Side-chain replacements in a minibinder against ribosome hibernation promoting factor

The target is bacterial ribosome hibernation promoting factor.

Target sequence: MLQVPAQITFRGLPHSESVKEHIQEKVDKIQQFCHSIVSCHVVVEFENKNQHRGNLHNTRVTVTVPGKELVSTHNDVEDMYVSIRTAFEDMTRQLESYVQHMQGVKNHQTLIAGKIVRLFNGDGFGFIESDDGTEFYFNANHVSHPAFHKLTVGMPVHFIQEMGHDGPQAHRVKAIEKQAE

Starting minibinder sequence: SLEEDRKAAAEFVKEAVKLRKKYPKKGPDEIFRLARKKFPGLGPRLNMRLYEAVRAELNRLEREAKQ

In silico complex, binder last:
């Protein structure tokens, strides 16, 4: 299956091929679980503080998936491999939640409220952010009213969420008319 | 295919990174627009994949630059 190359950064400790292989195996496993991963960045850091215990290793795993960026951080761990394992266990739980959420998007028939956060007028597409921070792609063909060129960033909209080939999409996008009367 | 789409996105991201270095004061959306013009053969169906890939890489570079 396709593999997304992991970007692995070490800070305050030497590069280790065995640690890199260990991290890559974990990245490969999460890719098998979630095929829509766009990128993965892992930072492993050692902080040598002469305070008593608890300043040894920090691990951050950042995974980009369609519509969200997921971050897992586990700090102040004496055992580097425990820091790495725990960060990836947390990331796996976040990915499970993301996958579950996306299945709900696929089956959802109710109008959802959101706000336009990005527009690429010359390219005919944009993104709507819902209340939980998920961004939904839309293009001009998905817009019911007003015409796409009349949309602006910040405009409140209703839409039907749908799971597209490349991630969450908004369909039947309609501006919310805010009349005081 | 998925493999072809990922390959196209990878080439697009390389160009976006070059443009980011050339225009360090431009934001990611403007960088995307500039890169998009250099790949007219990529159809509109790829726009979501292209944007997500560029955004992810530029975010990563920003995180590394702060350190």
């Amino acid at each position: 299956m396709l593999q997304v190359p992991a970007q692995i950064t070490f800070r305050g400790l030497p590069h280790s091929e065995s640690v890199k292989e260990h991290i890559q195996e974990k990245v490969d496993k999460i890719q098998q679980f979630c095929h829509s991963i766009v990128s993965c960045h892992v930072v492993v850091e050692f902080e040598n503080k002469n305070q008593h215990r608890g300043n040894l290793h920090n691990t951050r795993v950042t995974v980009t998936v369609p519509g969200k960026e997921l971050v897992s951080t586990h700090n102040d761990v004496e055992d580097m491999y425990v820091s790495i394992r725990t960060a990836f266990e947390d990331m796996t739980r976040q990915l499970e939640s993301y996958v579950q959420h996306m299945q709900g998007v696929k089956n959802h028939q109710t109008l959802i409220a959101g706000k336009i956060v990005r527009l690429f007028n010359g390219d005919g597409f944009g993104f709507i952010e819902s209340d939980d921070g998920t961004e939904f792609y839309f293009n001009a063909n998905h817009v019911s009213h007003p015409a796409f060129h009349k949309l602006t960033v910040g405009m409140p909209v209703h839409f039907i969420q749908e799971m597209g080939h490349d991630g969450p999409q908004a369909h039947r996008v309609k501006a919310i008319e805010k009349q005081a009367e | 295919s998925l493999e072809e789409d990922r390959k196209a996105a990878a080439e697009f991201v390389k160009e976006a990174v070059k443009l980011r270095k050339k225009y360090p004061k431009k934001g990611p959306d403007e960088i995307f627009r500039l890169a998009r013009k250099k790949f007219p053969g990529l159809g509109p169906r790829l726009n979501m994949r292209l944007y997500e890939a560029v955004r992810a890489e530029l975010n990563r570079l920003e995180r590394e630059a702060k350190q």

Every structure and binding outcome here is predicted by computation, and none has been measured.

1. The starting design is the first template, the best design so far on which each step builds. Its Ala56, in helix 3, rests against target Thr64. What happens on changing alanine 56 to tyrosine?

Result: Predicted affinity falls sharply, and the template stays. The variant cannot be placed reliably on the target, so there are no new contacts to read. A tyrosine ring probably needs more room than this site offers.

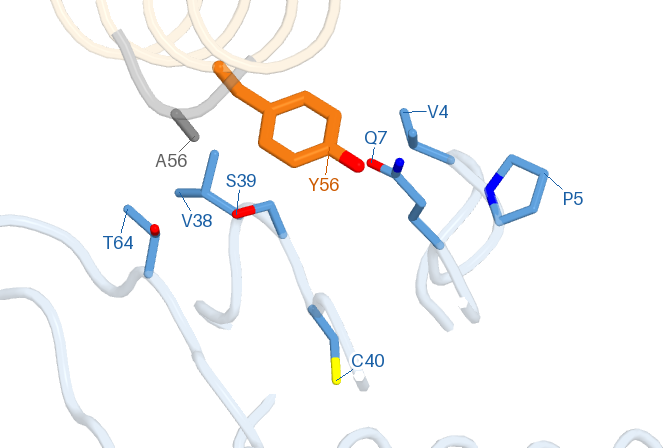
Alanine 56 to tyrosine, with the old side chain in gray, the new one in orange, and target residues including Val38, Ser39 and Thr64 in blue. Throughout, dashed lines are the polar contacts of just the one model drawn; the text counts only contacts that most of the models share.

2. Binder Leu2, in helix 1, touches the target's own Leu2, while Glu52, in helix 3, hydrogen-bonds to the backbone of target Gly67. What follows from changing leucine 2 to valine and glutamate 52 to aspartate?

Result: Computed binding goes down, and neither replacement is kept. The binding mode becomes uncertain. Both side chains keep their chemistry but lose a carbon, so either may fall short of its partner.

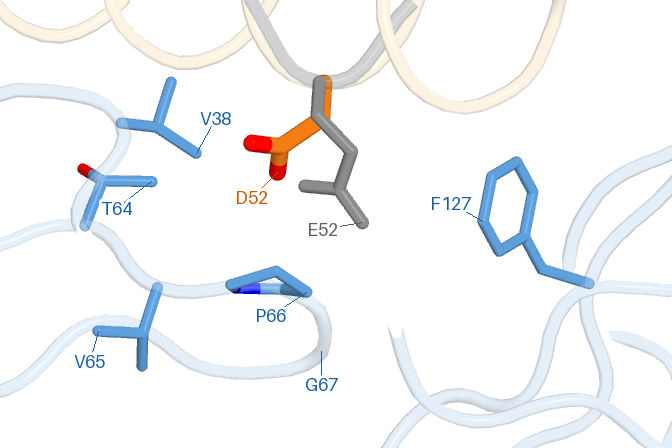
Glutamate 52 to aspartate, overlaid on the template's pose near target Thr64, Pro66, Gly67 and Phe127.

3. Binder Tyr51, in helix 3, hydrogen-bonds to target Arg118 and lies against it and Phe120, Phe125 and Phe127. Ala56 touches target Thr64. How does the design fare on changing tyrosine 51 to phenylalanine and alanine 56 to histidine?

Result: Predicted affinity is about level, so the template stands. Phe51 still meets target Arg118, Phe120 and Phe127 but loses the hydrogen bond, while His56 hydrogen-bonds to target Ser39 and Thr64. Elsewhere, salt bridges appear and hydrogen bonds from binder Arg63 and Glu64 disappear. Both replacements may be harmless, or a gain from one may offset a loss from the other.

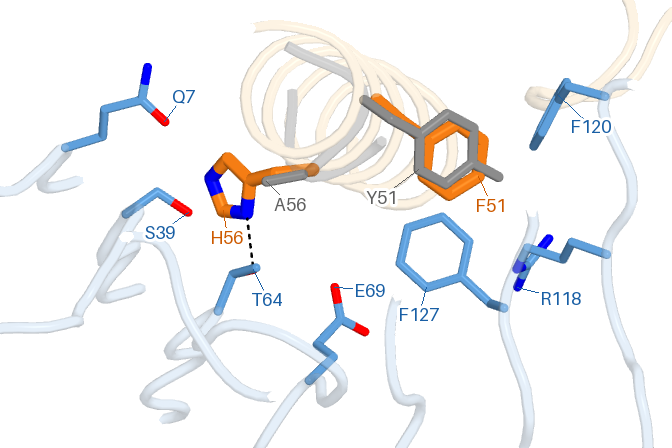
Tyrosine 51 to phenylalanine and alanine 56 to histidine, with target Ser39, Thr64, Arg118, Phe120 and Phe127.

4. Binder Asp29, in helix 2, sits against target Phe120. What is the effect of changing aspartate 29 to tyrosine?

Result: The variant is far inferior by the score and is dropped. No dependable complex emerges. The ring may be too bulky here, and the replacement also removes a negative charge that could complement nearby target Arg118.

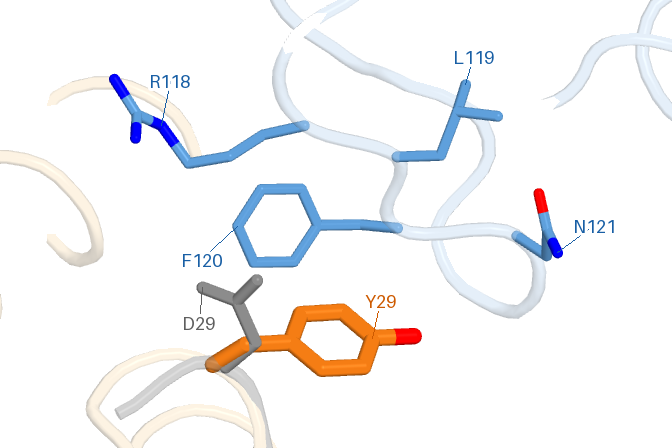
Aspartate 29 to tyrosine, beside target Arg118, Leu119 and Phe120.

5. Binder Tyr51 lies among target Phe120, Phe125 and Phe127 and hydrogen-bonds to the positively charged Arg118. What comes of changing tyrosine 51 to glutamate?

Result: Computed binding goes down steeply, and Tyr51 stays. The model finds no convincing way to dock the variant. Glutamate could pair with arginine, but that probably cannot repay the cost of removing a ring and placing a charge among phenylalanines.

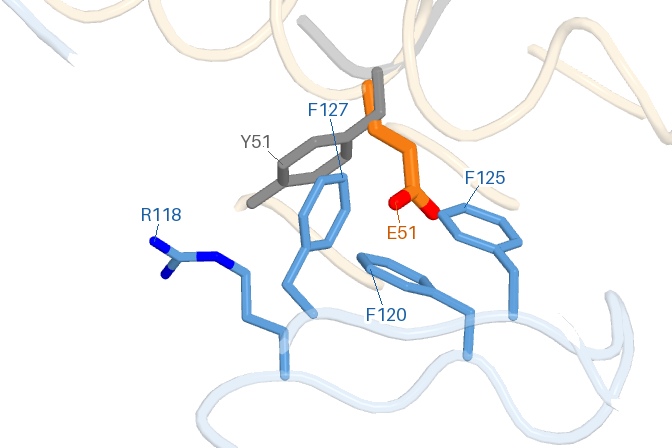
Tyrosine 51 to glutamate, overlaid on the template's pose with target Arg118, Phe120, Phe125 and Phe127.

6. Binder Met48, in helix 3, nestles against target Tyr137, Asp166 and Gly167. How does the design respond to changing methionine 48 to glutamate?

Result: There is a large fall in predicted affinity, and the replacement is discarded. The modelled arrangement is too uncertain to interpret. A carboxylate is likely a poor substitute for a flexible nonpolar chain, especially beside the like charge of target Asp166.

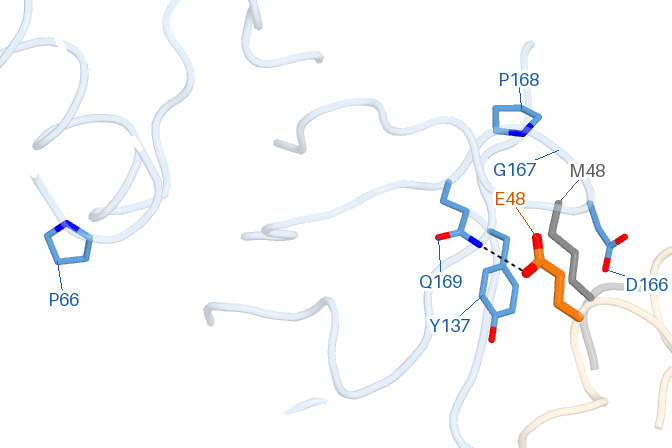
Methionine 48 to glutamate, near target Tyr137, Asp166, Gly167 and Pro168.

7. In binder helix 3, Glu52 hydrogen-bonds to the backbone of target Gly67, and Asn59 only grazes target Glu69. What happens on changing glutamate 52 to tryptophan and asparagine 59 to arginine?

Result: Predicted affinity rises greatly, and this variant becomes the template. Trp52 spreads over target Thr64, Pro66, Gly67, Lys68, Phe127 and Glu135, while Arg59 forms a salt bridge with Glu69. Binder Asp29 and Arg55 gain salt bridges to target Arg118 and Glu135, respectively, and Met48 reaches target Pro66. The broad indole plausibly fills a hollow that glutamate left open, and the long arginine supplies a matching charge. Because they arrive together, neither can take the credit alone.

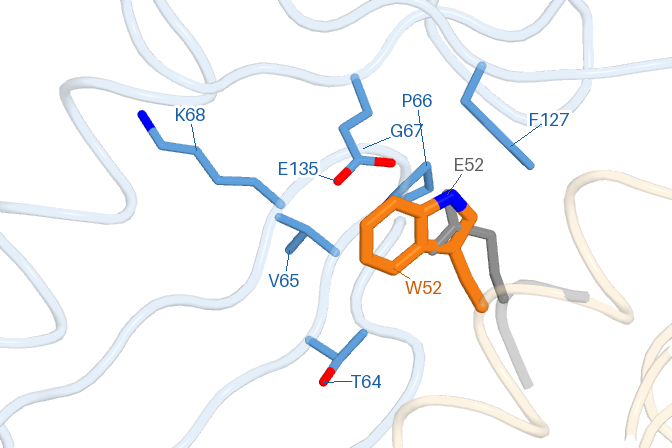
Glutamate 52 to tryptophan, with target Thr64 through Lys68, Phe127 and Glu135.

8. In the new template, Tyr51 hydrogen-bonds to target Arg118 and presses against it, Phe120 and Phe127. What does changing tyrosine 51 to glutamate do in this setting?

Result: Computed binding goes down, so the tyrosine is retained. This time the complex is interpretable: Glu51 forms a salt bridge with target Arg118 and still touches Phe120 and Phe127. However, binder Asp29 loses its own bridge to Arg118, so the design seems to give up a ring merely to exchange one ion pair for another. The penalty is milder than in step 5, perhaps because Trp52 and Arg59 help hold the binder in place.

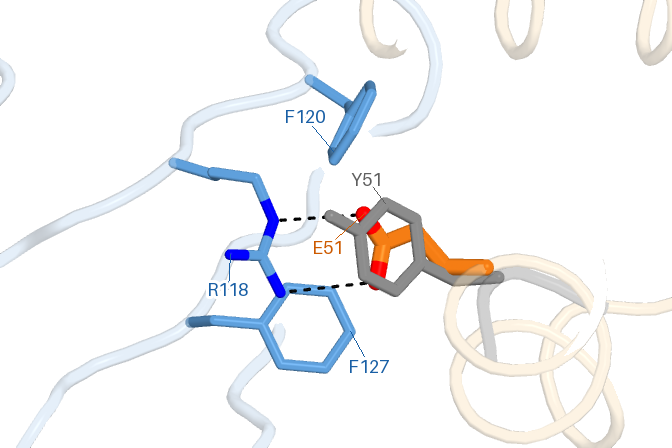
Tyrosine 51 to glutamate, beside target Arg118, Phe120 and Phe127.

9. Binder Tyr51 meets target Arg118, Phe120 and Phe127, while Glu57, further along helix 3, just brushes target Gln7. What follows from changing tyrosine 51 to arginine and glutamate 57 to lysine?

Result: By the score this pair is far inferior, and the template is unchanged. No trustworthy placement is found. Repulsion between Arg51 and target Arg118, added to the loss of the ring, is a likely cause, though Lys57 may contribute.

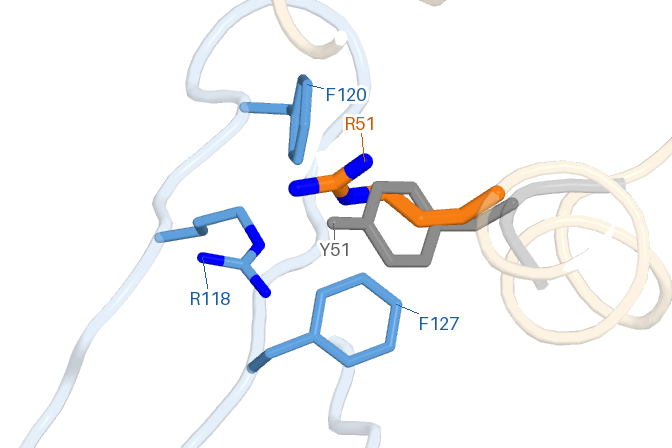
Tyrosine 51 to arginine, with target Arg118, Phe120 and Phe127.

10. Binder Ala53, in helix 3, makes only glancing contact with target Val38. What is the effect of changing alanine 53 to glycine?

Result: Predicted affinity falls, and alanine stays. Gly53 lightly touches target Gln3 and Val38, and binder Arg36 loses contact with target Asp123. These small shifts explain little. Glycine's flexibility may instead loosen the helix that carries Tyr51 and Trp52.

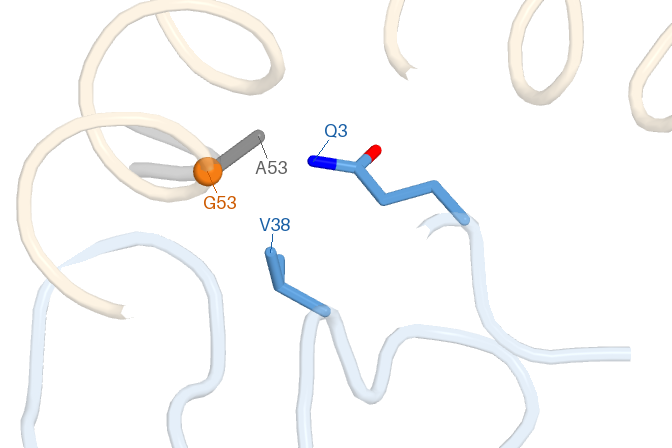
Alanine 53 to glycine, near target Gln3 and Val38.

11. Binder Arg36, in helix 2, leans on target Asp123, and Trp52 covers target Thr64, Pro66 through Lys68, Phe127 and Glu135. What comes of changing arginine 36 to lysine and tryptophan 52 to glutamine?

Result: Computed binding goes down by a wide margin, and both replacements are dropped. Gln52 keeps only target Pro66, Lys36 scarcely reaches Asp123, and the bridge from binder Asp29 to target Arg118 is lost. The missing indole surface is probably the main cost, in keeping with step 7, although it is not isolated here either.

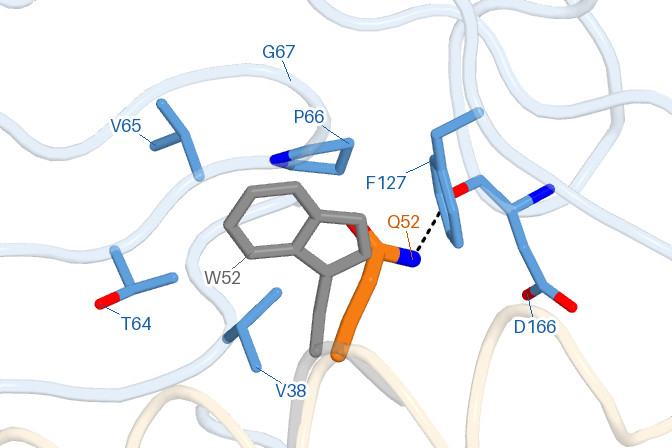
Tryptophan 52 to glutamine, with target Thr64, Pro66, Gly67 and Phe127.

12. Binder Tyr51 offers a ring to target Phe120 and Phe127 and a hydrogen bond to Arg118. How does the design fare on changing tyrosine 51 to leucine?

Result: Predicted affinity falls a long way, leaving the template as it is. Leu51 touches both phenylalanines but no longer engages Arg118. Binder Met48 also loses target Asp166 and Gly167, and new polar contacts from binder Arg6 and Arg45 do not compensate. Hydrophobicity alone appears insufficient. Phenylalanine in step 3 and glutamate in step 8 both kept contact with Arg118 and cost less, which suggests that a flat ring reaching this arginine suits the site best.

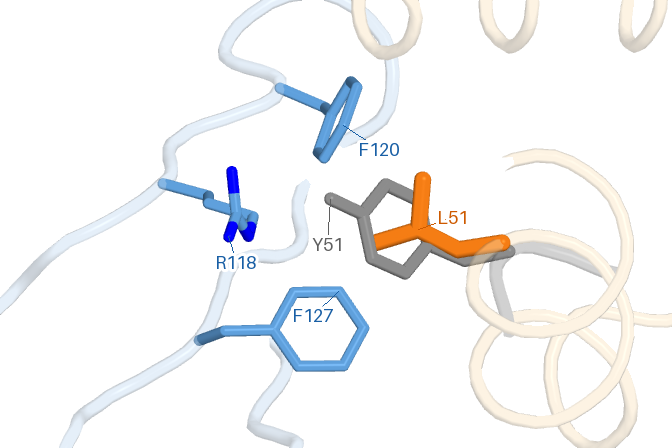
Tyrosine 51 to leucine, among target Arg118, Phe120 and Phe127.

13. Binder Pro28, in helix 2, has no consistent contact with the target. What happens on changing proline 28 to isoleucine?

Result: The variant is superior by the score and becomes the template. Ile28 also stays clear of the target, and Trp52 loses its contact with target Pro66, so the contacts do not explain the gain. Isoleucine may steady helix 2 or its packing within the binder, helping to position Asp29 and Phe32.

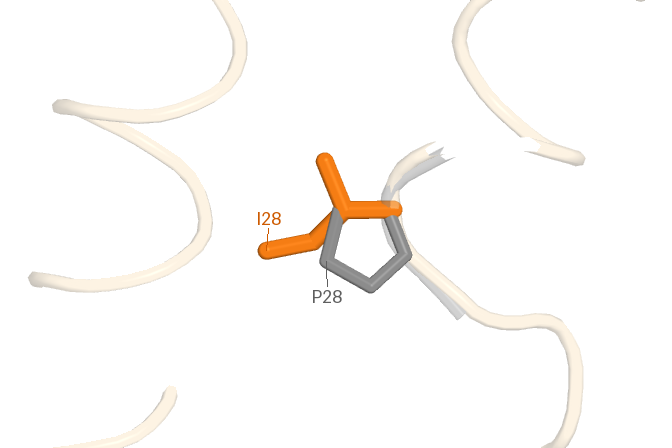
Proline 28 to isoleucine, with no target residue near enough to draw.

14. Binder Ala53 sits at the fringe of the interface, just within reach of target Val38. What follows from changing alanine 53 to isoleucine?

Result: Computed binding holds roughly steady, and the replacement is not adopted. Ile53 settles against target Gln3 and Val38, and Trp52 regains target Pro66, but Met48 loses Pro66 and Phe127. There seems to be room for a larger side chain, with gains and losses that may cancel.

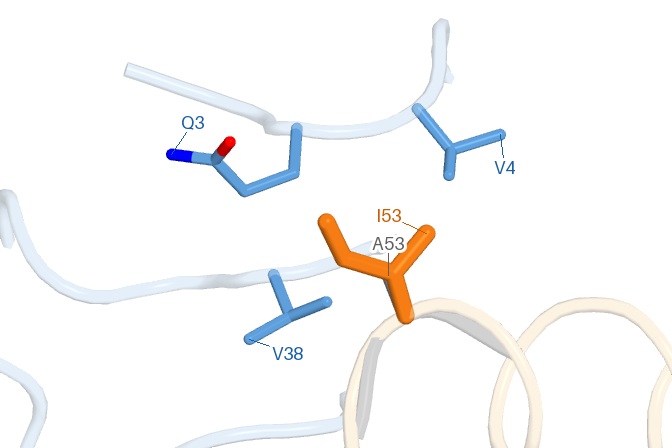
Alanine 53 to isoleucine, near target Gln3, Val4 and Val38.

15. Binder Leu46, in helix 3, makes no lasting contact with the target. What is the effect of changing leucine 46 to methionine?

Result: Predicted affinity is essentially unchanged, and leucine stays. Met46 finds no steady partner on the target either. Elsewhere Trp52 regains target Pro66, Met48 loses Pro66 and Phe127, and binder Arg63 loses a backbone hydrogen bond to target Arg11. Two nonpolar chains of similar size probably serve equally well here.

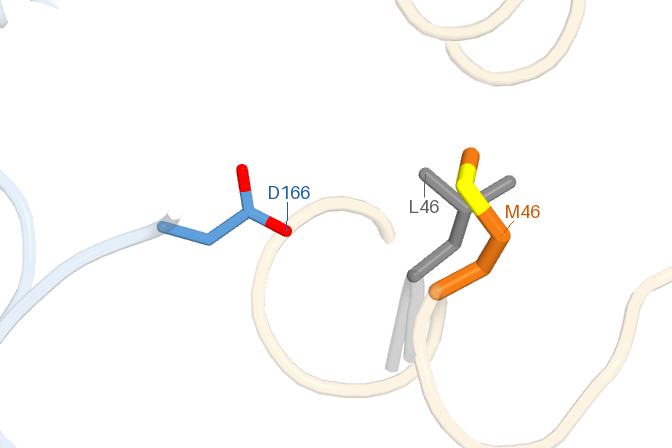
Leucine 46 to methionine, with target Asp166.

The best design overall is the template from step 13, whose predicted affinity is far above that of the start and whose interface is modelled with confidence. It carries proline 28 to isoleucine, glutamate 52 to tryptophan and asparagine 59 to arginine.

Final sequence: SLEEDRKAAAEFVKEAVKLRKKYPKKGIDEIFRLARKKFPGLGPRLNMRLYWAVRAELRRLEREAKQ

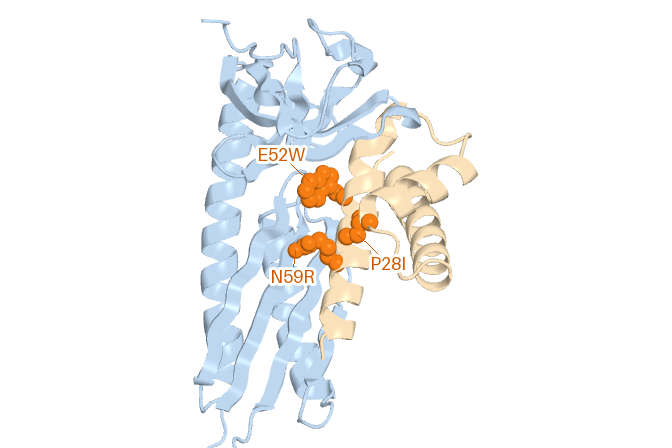
The whole final complex, with the target in pale blue, the binder in pale orange and the side chains that differ from the start as orange spheres.

The predictions favor a binder whose helix 3 presents a central cluster of aromatic and nonpolar side chains. Position 51 wants a ring against target Arg118, Phe120 and Phe127: tyrosine suits it, and phenylalanine may serve. Tryptophan at 52 covers the surface between target Thr64, Gly67 and Phe127, and methionine at 48 fits beside target Tyr137 and Asp166 through Pro168. Matching charges flank this cluster, with Asp29 facing target Arg118 and Arg59 facing target Glu69, though the benefit of Arg59 is seen only together with Trp52. Binder Phe32, Arg49, Arg60, Arg63 and Glu64 extend the modelled interface, but no step tests them. Away from the target, isoleucine is preferred to proline at 28.

The predictions disfavor a charged or aliphatic residue at 51, glutamate at 48, tyrosine at 29 or 56, glycine at 53 and, on the evidence of paired replacements, smaller polar side chains at 52. Isoleucine at 53 and methionine at 46 are tolerated but bring no clear computed advantage.